An arginine on a helix stands out in this site on the tyrosine kinase FES/FPS, a surface otherwise made of strands and loops. The binder is an antibody Fv with a heavy chain (HC) and a light chain (LC).

Target sequence: GSSGSSGEVQKPLHEQLWYHGAIPRAEVAELLVHSGDFLVRESQGKQEYVLSVLWDGLPRHFIIQSLDNLYRLEGEGFPSIPLLIDHLLSTQQPLTKKSGVVLHRAVPSGPSSG

Starting design: VH: EVQLQQSGAELVRAGSSVKMSCKASGYTFIEFDMNWVKQRPGQGLEWIGYIEPFNGNTKYNEKFKGKTTLTVDKSSSTAYMQLRSLTSEDSAVYFCARLFSEDNDDTNSYWGQGTTLTVSS VL: DISMTQGTSSLSARLGDRVTISCRASQDIDNHLNWYQQKPDGTVSLLIYYSSKLASGVPSRFSGSGSGTDYSLTISTLEQEDIATYFCQQDLSITSTFGGGTKLEIK

Modelled complex:
């Protein structure tokens, strides 16, 4: 499991390096390189947060459901999106049974070199 | 703008086959499942199945297995539905639709205008 | 397969009325319930996803509620343009299913 990220998971969503804000869906395909690369963004119209993951050459885009002050995809709800992401990374469980998609590597927002 | 443009009305004899089309534009065709839905006159909506354009994989309502074949042509962004061994029960409007899916962040749905199929005896 | 039952096939209401349309699933669908509107001209659009969330561009007079097997669509103040047939649809399973529809008329 993940032991070194507890401080980072406590940061608000907007401070997470893998949070890309309102970038267009079309830009996501350019950012994700290997299966399991992921980022979180806002959907069109800013109604939902979306977990975007490359899997078998196809970008997949999962709406992060918000209900009763919890965030989830298919299973257990979490009080924050960073906690949900941490859980998926640490357990390596599929995001949904149908998709079989697993998170491997967060893609940081902003420049990777200077 | 997302658009699904379906082929025109069909009048066919019982026992024959028909193939109708659904041309997609305004989005990346391979990223979204294409669903097909049947609606008999004065009746509700009945899900037939979907096809994943990326890989060609299909899933069918059990009632339509053996009746229906779904295919795609990725180069033309067109989905096809073939119905075989037609009977009067197949007379209906058939929609293609990009339905809401939590696996693709489509917070809307997009439906074709429908293709009316009339099967004569 | 998960079957969806809309107990009322037709419903008449007056402009300005509060209207509620019910939908029952044959098993727990964990809020994986969507509502679609079909206008008289045949046009179909999404109204509600995940039981209670408004689709883009849908007026706030529409709302969805429910959990488990029992779900509802509510129109708080019925307007002329709301003449339509309303379908619930589950997407918990890969084999999606629609309810039989509730035709809403204004009288």
């Amino acid at each position: 499991g993940s032991s070194g990220s507890s401080g980072e998971v406590q940061k608000p969503l907007h401070e997470q390096l893998w949070y890309h804000g309102a970038i267009p869906r079309a830009e996501v395909a350019e950012l994700l390189v290997h299966s399991g690369d992921f980022l979180v963004r806002e959907s069109q119209g800013k109604q939902e947060y979306v977990l975007s993951v490359l899997w078998d050459g196809l970008p997949r885009h999962f709406i992060i459901q918000s209900l009763d002050n919890l965030y989830r995809l298919e299973g257990e709800g979490f009080p924050s999106i960073p906690l949900l992401i941490d859980h998926l990374l640490s357990t390596q469980q599929p995001l949904t049974k149908k998709s079989g998609v697993v998170l491997h590597r967060a893609v940081p927002s902003g420049p990777s070199s200077g | 703008e997302v658009q699904l443009q379906q082929s025109g009305a069909e009048l066919v004899r019982a026992g024959s086959s028909v193939k109708m089309s659904c041309k997609a534009s305004g989005y990346t065709f391979i990223e979204f499942d294409m669903n097909w839905v049947k609606q008999r006159p004065g009746q509700g909506l009945e899900w037939i199945g979907y096809i994943e354009p990326f890989n060609g994989n299909t899933k069918y309502n059990e009632k339509f297995k053996g009746k229906t074949t779904l295919t795609v042509d990725k180069s033309s962004s067109t989905a096809y539905m073939q119905l075989r061994s037609l009977t009067s029960e197949d007379s209906a409007v058939y929609f293609c639709a990009r339905l809401f899916s939590e696996d693709n962040d489509d917070t809307n749905s997009y439906w074709g205008q429908g293709t009316t199929l009339t099967v004569s005896s | 397969d998960i079957s969806m039952t809309q107990g009322t096939s037709s419903l008449s209401a007056r402009l300005g009325d509060r209207v509620t349309i019910s939908c029952r699933a044959s098993q727990d669908i964990d809020n994986h319930l969507n509502w679609y509107q079909q206008k008289p001209d045949g046009t179909v659009s999404l109204l509600i996803y995940y039981s209670s969330k408004l689709a883009s561009g849908v007026p706030s007079r529409f709302s969805g509620s429910g959990s488990g097997t029992d779900y509802s669509l509510t129109i708080s103040t019925l307007e002329q343009e709301d003449i339509a047939t309303y379908f619930c649809q589950q997407d918990l399973s890969i084999t999606s299913t629609f309810g039989g529809g509730t035709k809403l008329e204004i009288k």

All structures and outcomes here come from computed predictions, not measurements. Numbering runs sequentially along each chain.

At the start, the binder's CDR-H3 loop pairs its backbone with the target strand carrying H61 and I63, and HC D105 forms salt bridges with target R41 and the helix arginine, R25. Each mutant is built on and compared with the best design so far, called the working design.

## HC D103E

What happens to binding in the HC D103E mutant? It is predicted to go up. In CDR-H3, both acids pair with target R60 and rest against F62. Glutamate gives up a backbone hydrogen bond to target H61 and gains a hydrogen bond to T96, perhaps through its longer reach. Elsewhere, contacts appear with target K98, R72 and L67. The mutation joins the working design.

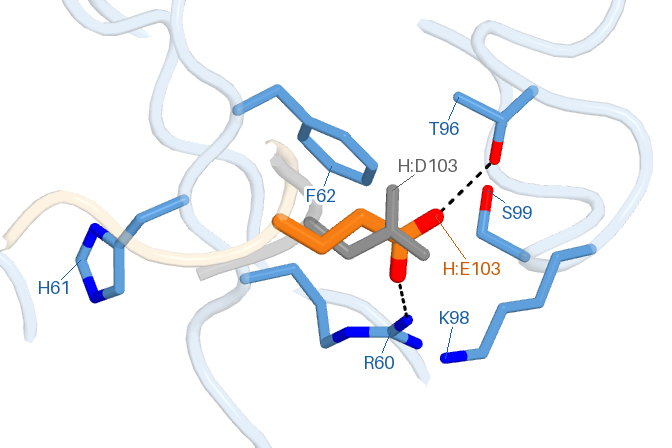
HC D103E, with the old side chain gray, the new one orange, and target residues including R60, F62 and T96 blue. Only one of the repeated predictions is pictured each time, with dashes for its possible hydrogen bonds; the text follows the consensus of the predictions, so the two can differ.

## HC Y50D and LC Y50T

Are HC Y50D and LC Y50T likely to make the binder stickier? No, it is predicted to be far less sticky. In CDR-H2, aspartate loses the tyrosine's packing against target K98 and forms no steady salt bridge in return. In CDR-L2, threonine still meets target Q65 but misses L67. Both rings may supply surface that short side chains cannot, though their shares are unresolved. The pair is dropped.

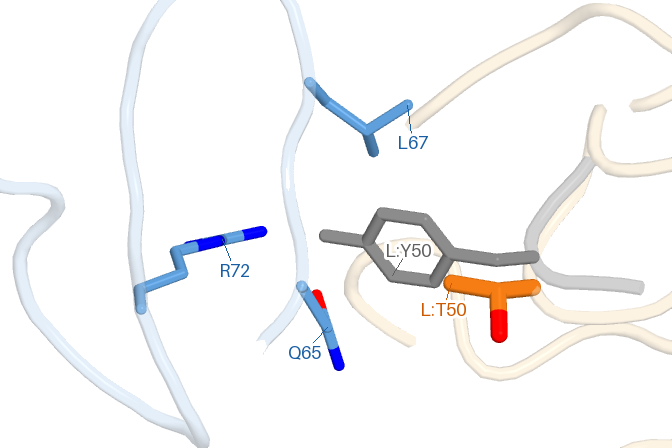
LC Y50T beside target Q65, L67 and R72.

## HC D33T and LC Y49I

Is the mutant with HC D33T and LC Y49I an improvement over the working design? No, it is predicted to be a large step backward. Threonine in CDR-H1 lacks the charge that pairs HC D33 with target K98. Isoleucine in the LC framework loses the tyrosine's hydrogen bond and packing with target E48. Either loss could matter, and neither mutation is kept.

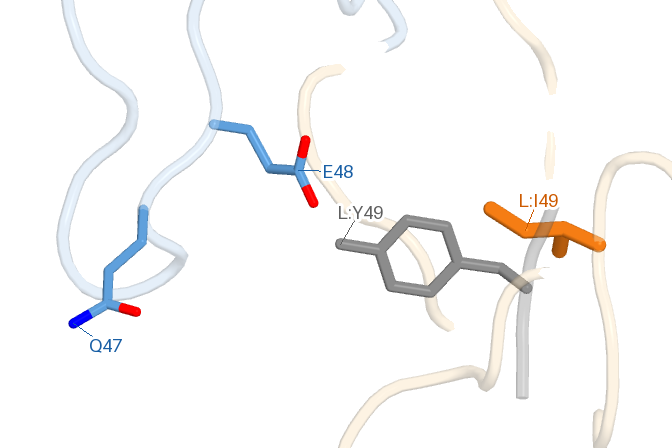
LC Y49I beside target Q47 and E48.

## HC F100S

Does HC F100S compromise recognition of the target? Yes, predicted recognition suffers badly. The CDR-H3 phenylalanine lies against target I63, whereas serine finds no lasting contact. A small polar group is probably poor cover for that hydrophobic side chain, and a new contact between HC T107 and target I63 does not compensate. Phenylalanine stays.

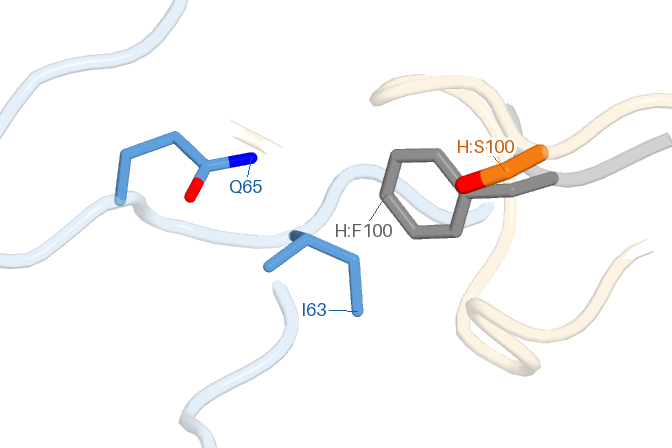
HC F100S beside target I63 and Q65.

## LC Y50Q

Assume LC Y50Q is introduced. Is binding predicted to drop? Yes, it is. Tyrosine spans target Q65 and L67, while glutamine only grazes Q65, and nearby LC K53 loses its hydrogen bond to that same residue. As a lone mutation, this suggests that the broad ring matters in its own right. Tyrosine is retained.

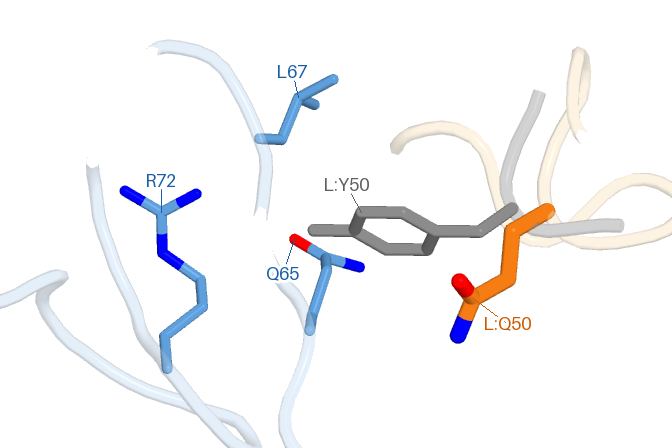
LC Y50Q beside target Q65, L67 and R72.

## HC E102L and LC L54S

What happens to binding with HC E102L and LC L54S? It is predicted to stay about level. In CDR-H3, leucine keeps glutamate's backbone hydrogen bond to target I63 and its packing against Q65. In CDR-L2, a backbone hydrogen bond shifts from target Q47 to K46. Contacts made through the backbone may explain the tolerance. The working design is unchanged.

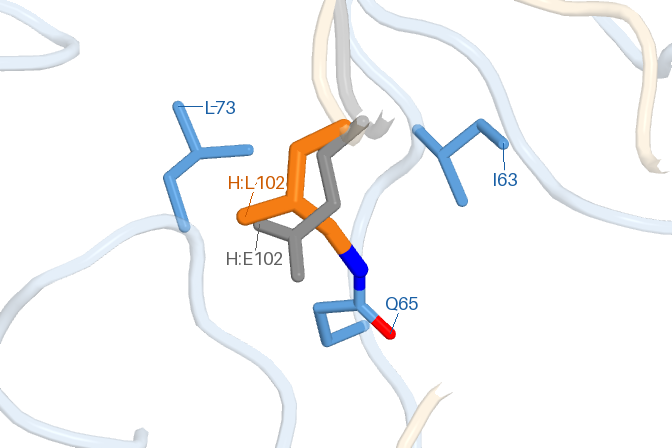
HC E102L beside target I63, Q65 and L73.

## HC E31W

Is HC E31W likely to make the binder stickier? No, it is expected to be less sticky. The CDR-H1 glutamate forms a salt bridge with target R25. Tryptophan lies against the same arginine, but its ring apparently cannot replace an opposite charge here. Glutamate stays.

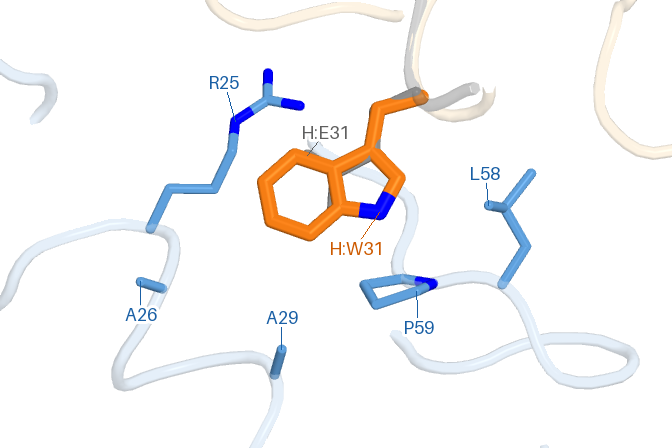
HC E31W beside target R25, A26 and L58.

## HC E102T and HC N104S

Do HC E102T and HC N104S improve on the working design? Yes, predicted binding improves. Threonine preserves the contacts with target I63 and Q65. Serine keeps asparagine's backbone hydrogen bond to target H61 and adds backbone pairing with I63. Closer pairing of CDR-H3 with the strand is a plausible cause, but neither mutation is tested alone. Both are carried forward.

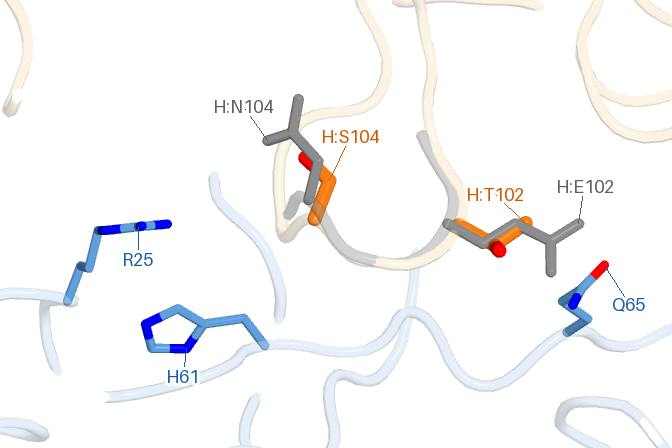
HC E102T and HC N104S beside target R25, H61 and Q65.

## HC F32Y and LC L54A

Do HC F32Y and LC L54A compromise recognition? No, modelled recognition is essentially unaffected. The CDR-H1 ring still rests against target R25, and tyrosine adds a hydrogen bond to it with no evident benefit. Alanine keeps leucine's backbone hydrogen bond to target Q47, again suggesting that this side chain matters little. Neither mutation is adopted.

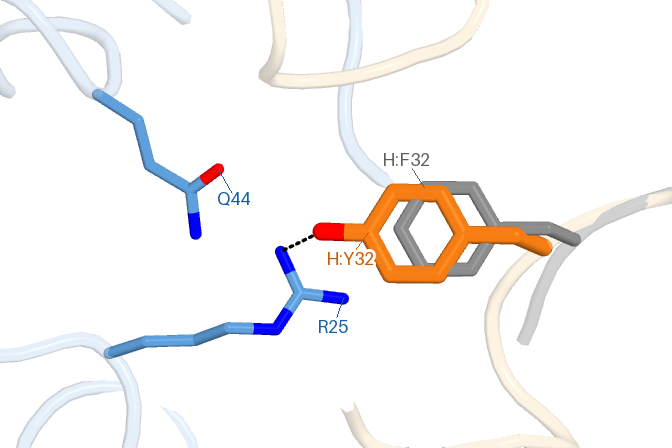
HC F32Y beside target R25 and Q44.

## LC Y49L

Suppose LC Y49L is introduced. Is binding predicted to drop? Yes, a drop is predicted. Leucine loses the hydrogen bond and packing with target E48 and merely brushes Q65. HC T107 also lets go of target Q47. Like isoleucine earlier, leucine lacks the ring and hydroxyl that seem to suit this spot. Tyrosine remains.

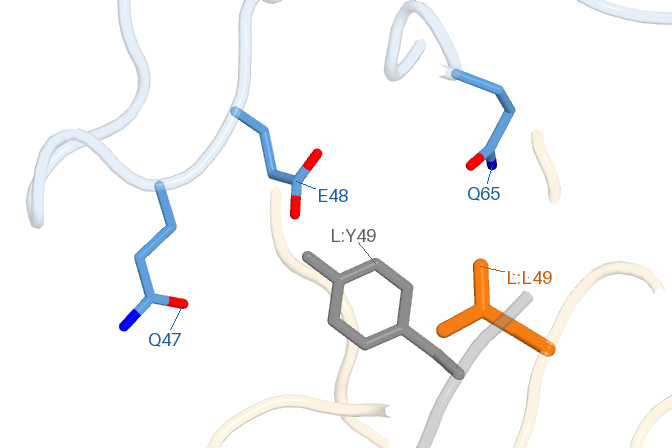
LC Y49L beside target Q47, E48 and Q65.

## HC T102R

What happens to binding in the HC T102R mutant? It is predicted to rise. Arginine retains the contacts with target I63 and Q65 and adds a salt bridge to E74, which glutamate, leucine and threonine cannot offer. That pairing probably drives the gain. Neighbouring HC E103 also engages target T96, although it now lies near the like charge of E74. Arginine enters the working design.

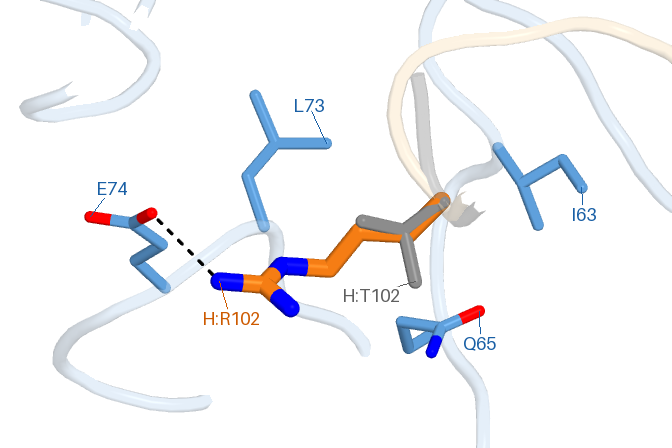
HC T102R beside target I63, Q65 and E74.

## HC F32W and HC T107L

Are HC F32W and HC T107L likely to make the binder stickier? No, predicted binding is about the same. Tryptophan leans on target R25, as phenylalanine does. In CDR-H3, leucine trades threonine's hydrogen bond to target Q47 for wider packing across Q47, E48 and I63. Gains and losses may cancel, and the pair is set aside.

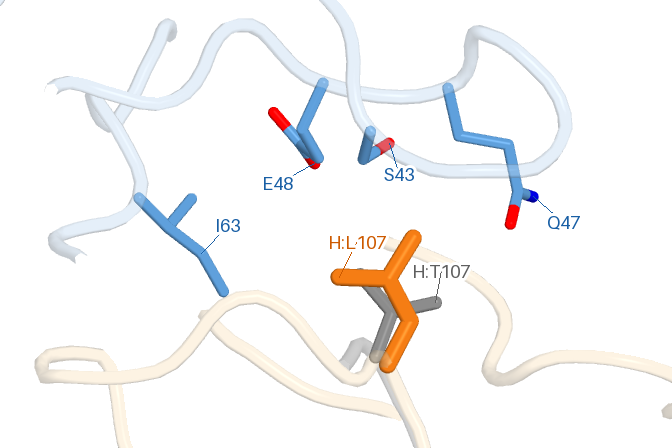
HC T107L beside target Q47, E48 and I63.

## HC E52L

Is HC E52L an improvement over the working design? No, it is predicted to be on par. The CDR-H2 glutamate only skims target K98, and leucine has no stable partner, so there is probably little to lose. The mutation is not kept.

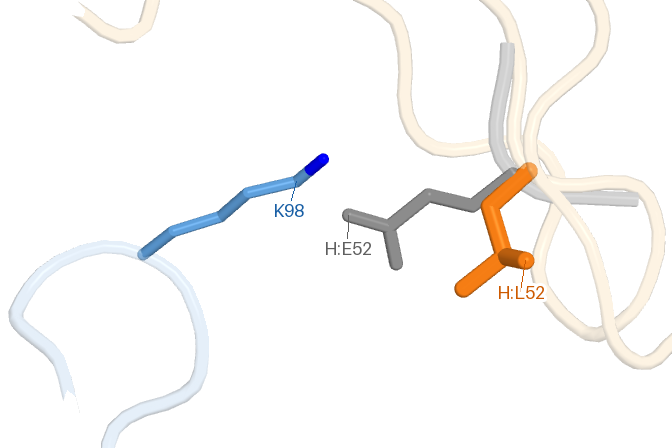
HC E52L beside target K98.

## LC S56G

Does LC S56G compromise recognition? No, computed recognition holds about steady. Serine and glycine alike make only glancing contact with target Q47, suggesting that this CDR-L2 position is peripheral. Serine stays.

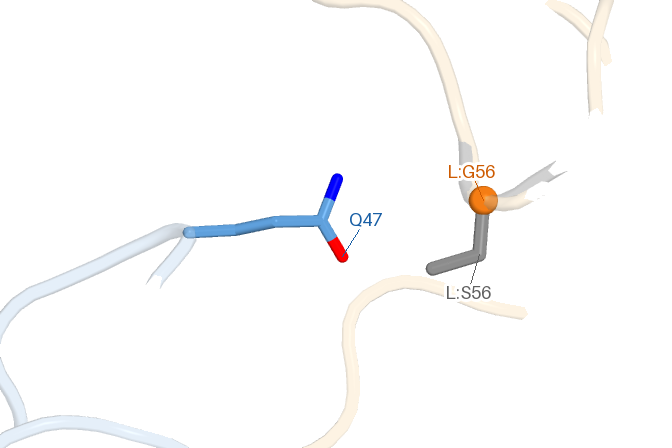
LC S56G beside target Q47.

## What the predictions favor

The best design overall is the HC T102R mutant, which is predicted to bind far better than the start. It differs from the start by HC E102R, D103E and N104S, all in CDR-H3.

Final design: VH: EVQLQQSGAELVRAGSSVKMSCKASGYTFIEFDMNWVKQRPGQGLEWIGYIEPFNGNTKYNEKFKGKTTLTVDKSSSTAYMQLRSLTSEDSAVYFCARLFSRESDDTNSYWGQGTTLTVSS VL: DISMTQGTSSLSARLGDRVTISCRASQDIDNHLNWYQQKPDGTVSLLIYYSSKLASGVPSRFSGSGSGTDYSLTISTLEQEDIATYFCQQDLSITSTFGGGTKLEIK

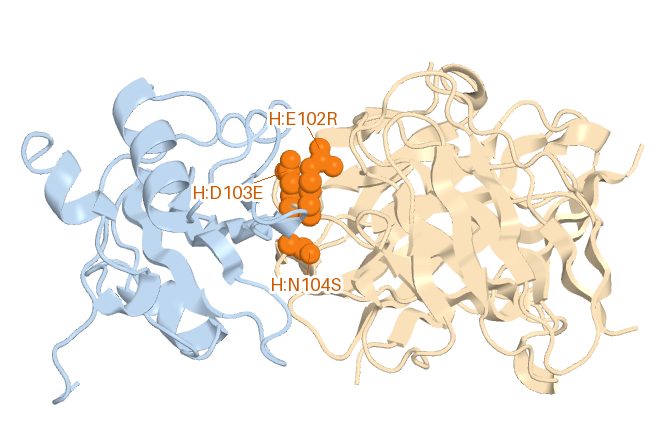
The final complex, with the target pale blue, the binder pale orange, and side chains that differ from the start as orange spheres.

The predictions favor a CDR-H3 that pairs its backbone with target H61 and I63 while matching the surrounding charges: arginine at HC 102 for target E74, and glutamate at HC 103 for target R60 and T96. Phenylalanine at HC 100 covers target I63. Serine at HC 104 is supported only as part of a pair, and HC D105, which bridges target R25 and R41, is never varied.

Around that loop, they favor an acid at HC 31 for target R25, tyrosine at LC 49 for target E48, and tyrosine at LC 50 for target Q65 and L67. HC D33 and HC Y50 appear useful against target K98, though that evidence comes from double mutants. HC 32 accepts each aromatic tried, and HC 52, HC 107, LC 54 and LC 56 tolerate their substitutions without clear gain.

The changes to avoid, by these predictions, are removing the acid at HC 31 and replacing the rings at HC 100, LC 49 or LC 50 with smaller side chains.